Mutating a nanobody against a DUF2087 protein

The target is a DUF2087 domain-containing protein from Chloroflexota: MRVVSLEINPSYYRKLFAQWTSNHPSLPEFPEDQKQRLVALHFVMMAFEEGVDYSEEDLNQGIRDRNLFATDHVQIRLSLINNGFLIQIKGSGTDSYRPSRLYLNKANWDPSIPGIS

The starting nanobody, numbered sequentially rather than by an antibody scheme, is: EVQLVESGGGVVQPGRSLRLSCAASGFKSSKYLMHWVRQAPGKGLEWIGNILFGVPPNYNPSLKSLVTISRDDSTNTLYLQMNSLRAEDTAIYYCARINYSYLEYPSGYWGKGTLVTVSS

Nothing here has been measured, and every structure and every effect on binding is a computed prediction.

Round 1 makes Y32K/L33M/Y105F in the starting binder, our first parent, and predicted binding weakens. In the parent's CDR1, Tyr32 rests against target Asp65 and Arg66, and Leu33 against target Thr21 and Leu68, while Tyr105 in CDR3 has no lasting contact. The variant cannot be placed reliably on the target. Trading an aromatic ring for a positive charge beside an arginine may hurt, but the mutations cannot be judged separately.

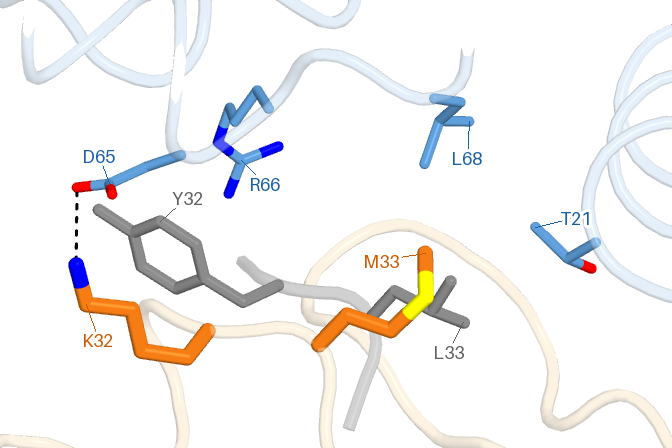
Binder mutations L33M and Y32K with target Thr21, Asp65, Arg66 and Leu68, showing old side chains in gray, new ones in orange and target residues in blue. Here and below, any dashes link polar atoms that lie close in one sampled model; a bond that most other predictions lack is treated as absent in the text.

In round 2, when Y32R/N99K is introduced into the parent, binding is predicted to weaken. Binder Asn99, in CDR3, lies against target Arg64 before the change, and the variant's position is uncertain. Both new side chains are positive and replace residues that touch target arginines, so local repulsion is one possible cause.

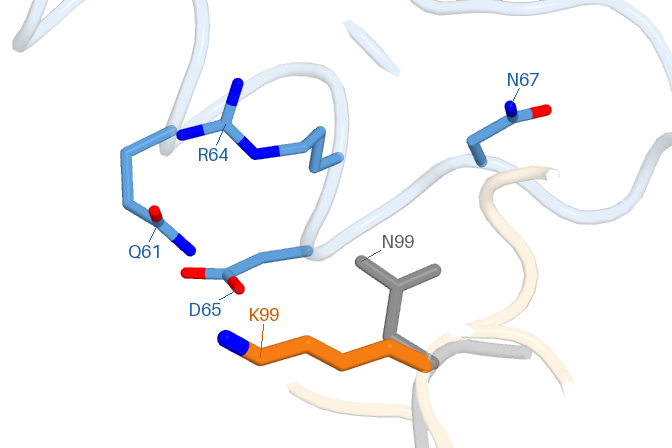
Binder mutation N99K with target Gln61, Arg64, Asp65 and Asn67.

Introducing F53Y/N99D in round 3 keeps predicted affinity about level, and the parent stays. In CDR2, binder Tyr53 touches target Pro114 just as phenylalanine does. Binder Asp99 exchanges the contact with target Arg64 for a place near the like-charged Asp65. That looks unfavorable, and the contacts do not explain why no cost appears.

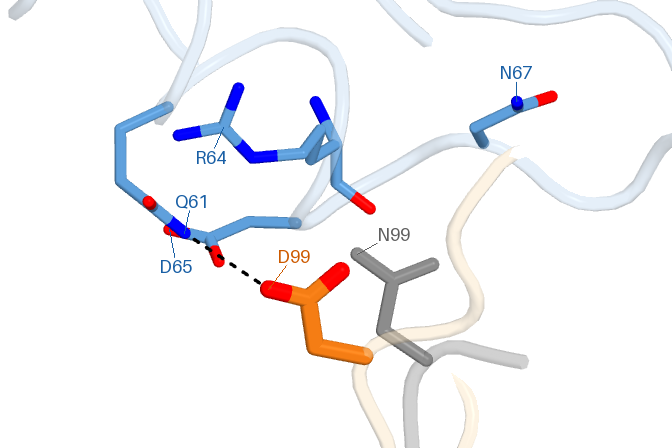
Binder mutation N99D with target Gln61, Arg64, Asp65 and Asn67.

Next to the parent, the F53M/Y105F variant of round 4 is expected to bind about equally well, and it is not adopted. Binder Met53 gives up the contact with target Pro114, and binder position 105 makes no steady contact with either ring. The Pro114 contact therefore seems to contribute little in this pose.

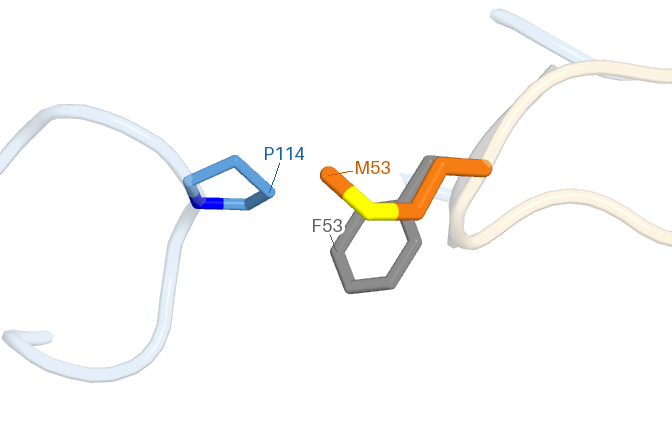
Binder mutation F53M with target Pro114.

In round 5, N50L/G54P/R97L weakens modelled binding. In the parent, Asn50 of CDR2 hydrogen-bonds to the backbone of target Thr21, Gly54 grazes target Arg14, and Arg97 of CDR3 forms a salt bridge with target Asp65. Leucine can supply neither polar interaction, and proline restricts the loop's backbone. Any of these could matter, and the variant yields no dependable structure to help us choose.

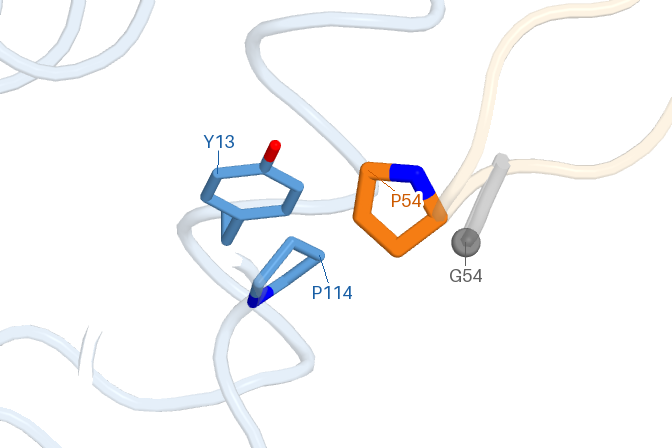
Binder mutation G54P, overlaid on the parent's pose, with target Tyr13 and Pro114.

Round 6 makes G54D/N99R, and predicted binding improves, so this variant becomes the parent. Binder Asp54 lies against target Arg14 and forms a salt bridge with it. Binder Arg99 leaves target Arg64, settles against Asn67 and hydrogen-bonds to the backbone of Phe69. The pose also shifts: binder Phe53 gains target Tyr13, Phe17 and Phe43, while binder Pro56 and Tyr100 stop packing against target Arg14 and His24, respectively. Charge pairing, arginine's long reach and better aromatic packing may all contribute.

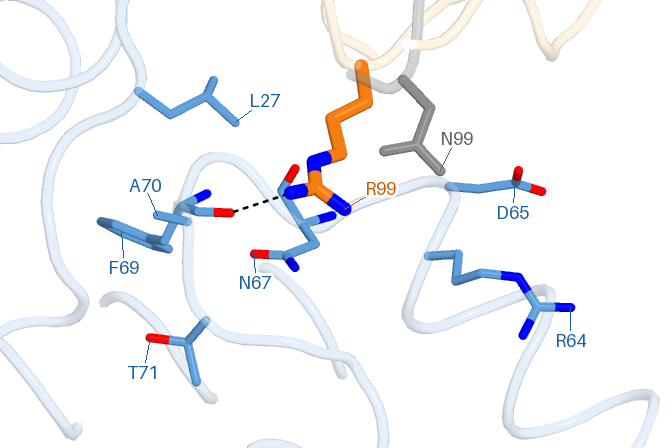
Binder mutation N99R with target residues including Arg64, Asp65, Asn67 and Phe69.

When L52I/D54G enters this new parent in round 7, predicted binding falls, and no trustworthy pose emerges. The parent's Leu52 sits among target Phe17, Thr21 and Phe43, where isoleucine, which branches nearer the backbone, may fit less well. Returning to glycine at binder position 54 also removes the charge that pairs with target Arg14.

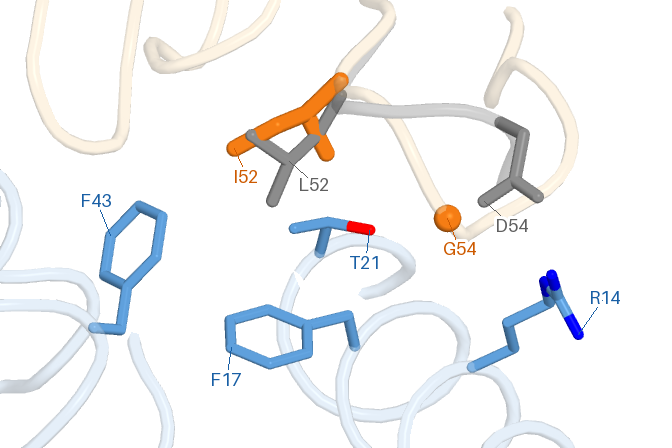
Binder mutations L52I and D54G, overlaid on the parent's pose, with target Arg14, Phe17, Thr21 and Phe43.

Introducing N50D/R97E/S101T in round 8 lowers predicted affinity sharply. With the variant's placement unresolved, we reason from the parent, whose Ser101 touches target His24. Aspartate at binder position 50 cannot donate a side-chain hydrogen bond to the backbone of target Thr21, as asparagine can. Glutamate at 97 turns the partner of target Asp65 into a like charge. Together these plausibly account for the large loss.

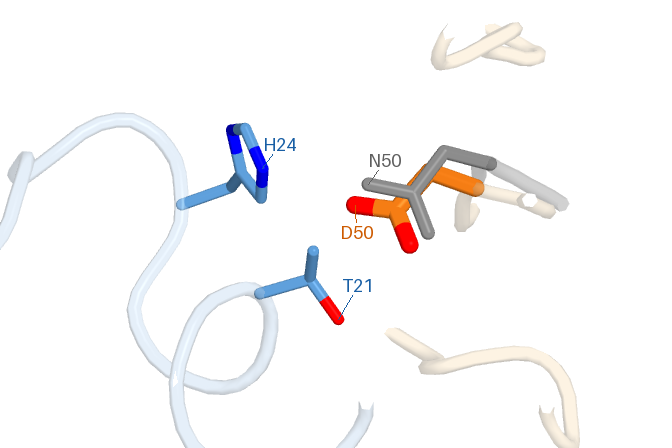
Binder mutation N50D with target Thr21 and His24.

Compared with the parent, the L33I/R99N variant of round 9 is predicted to bind worse, and its own contacts are uncertain. Asparagine is probably too short to reproduce binder Arg99's reach to target Asn67 and Phe69. Isoleucine may also disturb the fit of binder position 33 against target Thr21 and Leu68.

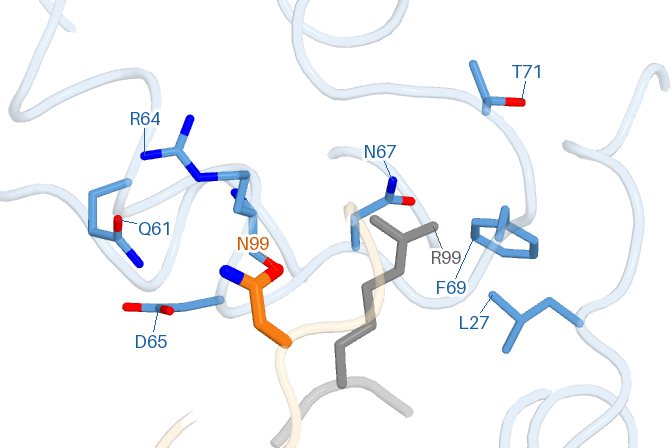
Binder mutation R99N with target residues including Arg64, Asn67 and Phe69.

In round 10, N50S/D54S weakens computed binding and leaves the pose in doubt. Serine is polar, but it is short and uncharged. At binder position 50 it may fail to reach the backbone of target Thr21, and at 54 it cannot form a salt bridge with target Arg14.

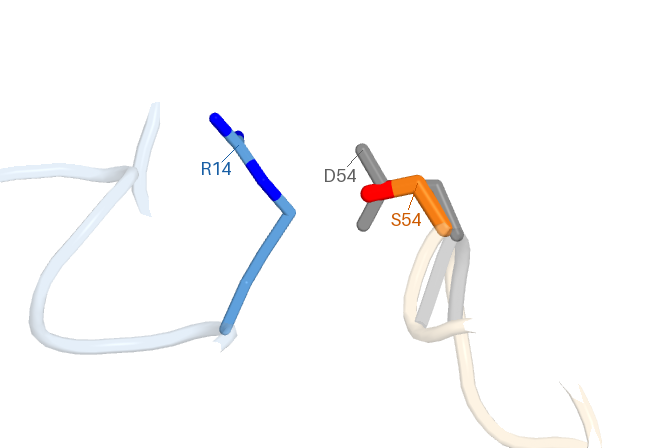
Binder mutation D54S with target Arg14.

Round 11 makes Y32K/D54S/N58T, and predicted binding is much weaker, with no convincing arrangement of the complex. In this parent, Tyr32 only brushes target Arg66. Binder Asn58, in CDR2, is more engaged, hydrogen-bonding to the backbone and side chain of target Thr21 and resting on Ser22. Disturbing that network while removing the partner of target Arg14 could explain the size of the drop.

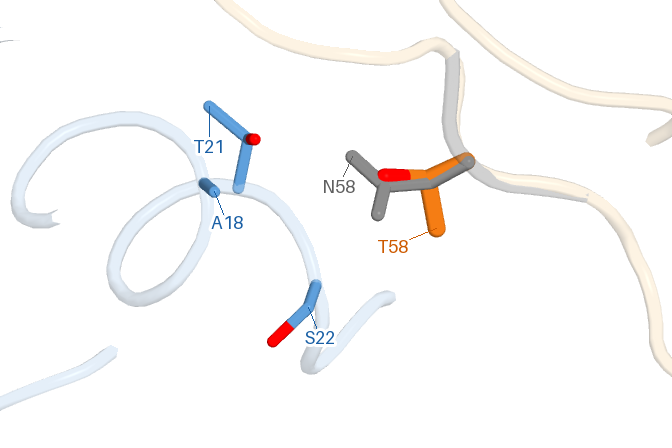
Binder mutation N58T, overlaid on the parent's pose, with target Ala18, Thr21 and Ser22.

When N50A/N58H is introduced in round 12, binding is predicted to weaken greatly. Both binder asparagines that hold target Thr21 are replaced: alanine has no polar side chain, and histidine is bulkier, with a different bonding geometry. Although the variant has no reliable pose to inspect, the result suggests that this pair of amides is an important anchor.

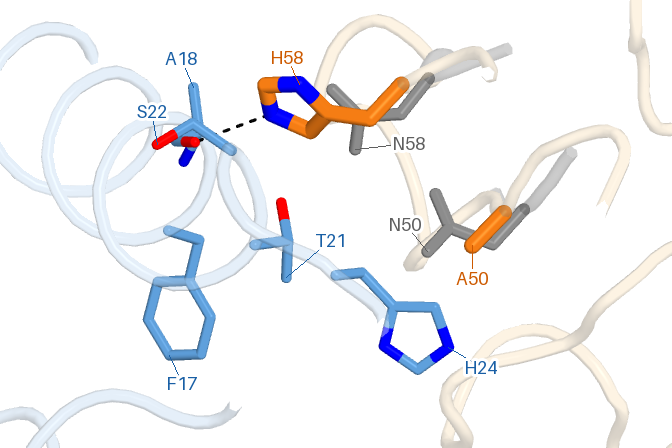
Binder mutations N58H and N50A with target Phe17, Ala18, Thr21, Ser22 and His24.

Introducing H35T/N58S in round 13 lowers predicted affinity. Binder position 35, in CDR1, has no persistent contact before or after. Binder Ser58 keeps the bond to the backbone of target Thr21 and the contact with Ser22, but loses the bond to the Thr21 side chain. Nearby, binder Phe53 leaves target Phe17, and binder Asp54 and Val55 no longer pack against target Arg14. Serine seems to do only part of asparagine's job, though H35T could act indirectly.

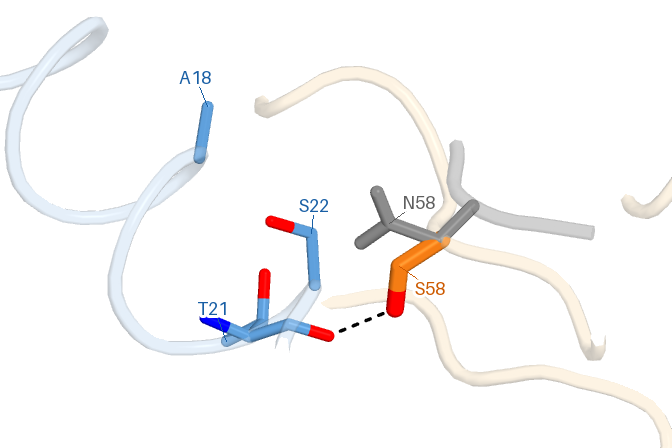
Binder mutation N58S with target Ala18, Thr21 and Ser22.

Beside the parent, the K31F/D54G/R99N variant of round 14 is expected to bind worse, and it cannot be positioned with confidence. Binder Lys31, in CDR1, bonds to target Arg66 through its backbone, which phenylalanine could in principle also do. The other mutations undo round 6, so losing that gain is the simplest reading.

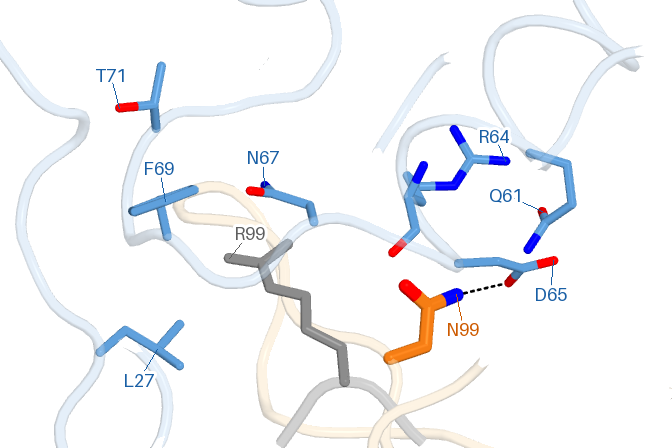
Binder mutation R99N with target residues including Leu27, Asn67 and Phe69.

In round 15, Y32F/H35A weakens modelled binding, and the pose becomes uncertain. The parent's contacts offer little explanation, since its Tyr32 hardly meets target Arg66 and its His35 has no regular partner on the target. These residues might instead support the shape of the binder's loops.

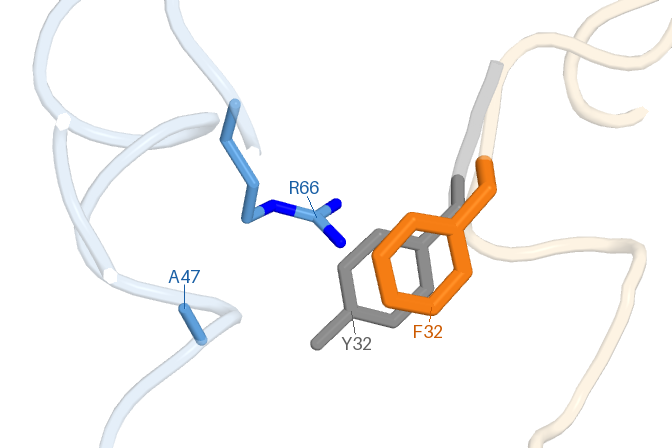
Binder mutation Y32F with target Ala47 and Arg66.

Round 16 makes K31L/Y100P, and predicted binding improves greatly, giving a new parent. Binder Leu31 retains the backbone hydrogen bond to target Arg66. In CDR3, Tyr100 touches target Leu27, whereas Pro100 touches both Leu27 and Leu68. A compact nonpolar ring suits these leucines and may also stiffen the loop in a useful shape. The contact change is modest for so large a gain, and neither mutation is tested alone.

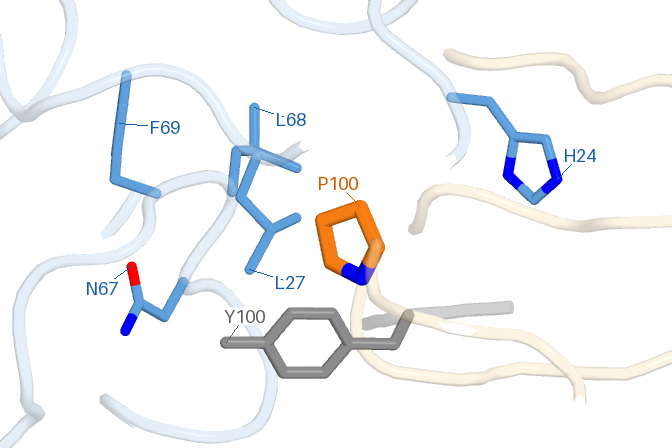
Binder mutation Y100P with target His24, Leu27, Asn67, Leu68 and Phe69.

When R99Y/P100I is introduced in round 17, predicted binding declines. Binder Tyr99 lies against target Arg64 and Asp65 instead of Asn67. Binder Ile100 keeps target Leu27 but loses Leu68, and binder Ser101 loses its own contact with Leu27. Since isoleucine is also nonpolar, this stretch of CDR3 appears to depend on shape as well as hydrophobicity.

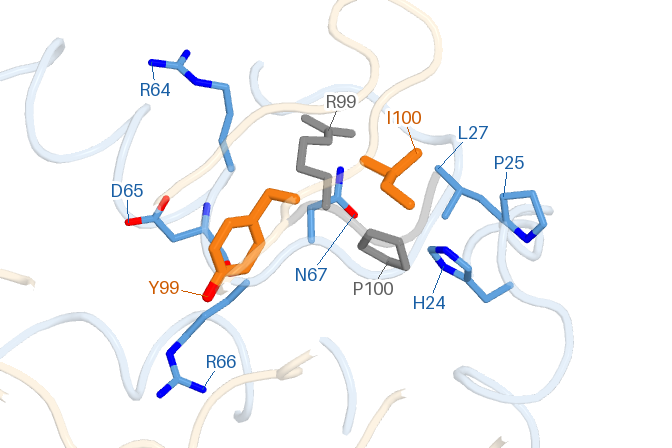
Binder mutations R99Y and P100I with target residues including Leu27, Arg64, Asp65 and Asn67.

Introducing S29F/V55L/E104S in round 18 raises predicted affinity, and the mutations are kept. Binder position 29, in CDR1, makes no sustained contact either way. In CDR2, Leu55 retains valine's contacts with target Arg14 and Phe17 but not Ala18. In CDR3, Ser104 just grazes target Leu27, while the glutamate has no steady partner. Elsewhere, binder Leu52 gains target Thr21, binder Arg99 gains target Leu27, and binder Ser101 bonds to the backbone of target Pro25. Binder Leu33 loses target Leu68, and binder Phe53 loses target Tyr13 and Pro114. The benefit may come from this general resettling, and no single mutation can be credited.

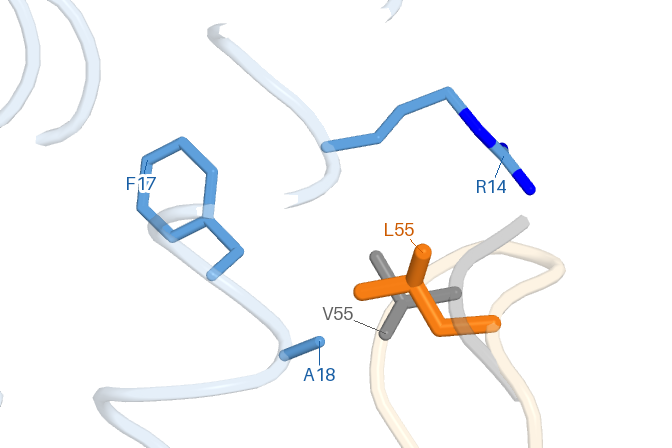
Binder mutation V55L with target Arg14, Phe17 and Ala18.

The best design overall carries S29F/K31L/G54D/V55L/N99R/Y100P/E104S. Its interface is modelled with confidence, and it is predicted to bind far better than the starting nanobody. Its sequence is: EVQLVESGGGVVQPGRSLRLSCAASGFKFSLYLMHWVRQAPGKGLEWIGNILFDLPPNYNPSLKSLVTISRDDSTNTLYLQMNSLRAEDTAIYYCARIRPSYLSYPSGYWGKGTLVTVSS

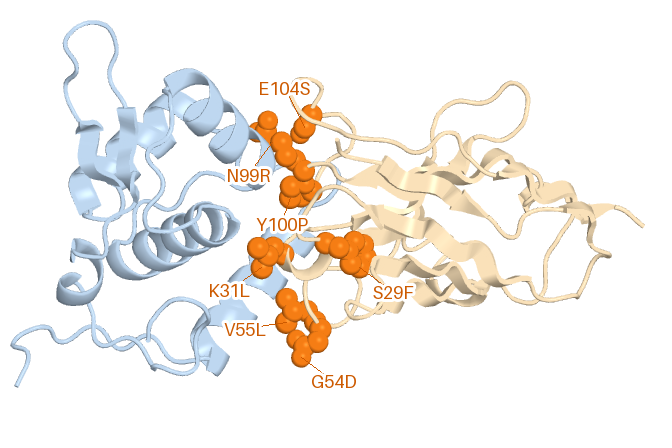
The whole final complex, with the target in pale blue, the binder in pale orange and side chains that differ from the start as orange spheres.

What, then, do the predictions favor against this target? Along the target helix bearing Arg14 to Ser22, they favor asparagines at binder positions 50 and 58 to hydrogen-bond with target Thr21, and an acidic side chain at 54 to pair with target Arg14. Nonpolar binder residues at 52, 53 and 55 cover the patch around target Phe17 and Phe43, although position 53 tolerates tyrosine or methionine in the starting pose.

In CDR3, they favor Arg97 opposite target Asp65, a long hydrogen-bond donor such as Arg99 for the backbone of target Asn67 and Phe69, and compact Pro100 against target Leu27 and Leu68. Small, polar Ser101 of the binder bonds to target Pro25. In CDR1, the favored design sets Leu31 against target Met46 with its backbone bonded to Arg66, and keeps Tyr32 on target Arg66 and Leu33 on target Thr21.

The predictions disfavor variants that replace the binder's anchoring asparagines, remove the charges at 54 or 97, exchange Arg99 for asparagine or tyrosine, or put a positive charge at 32. Variants that change binder His35 also fare poorly, despite its lack of steady contact in their parent. Because every round combines mutations, these preferences are better supported as a pattern than at any one position.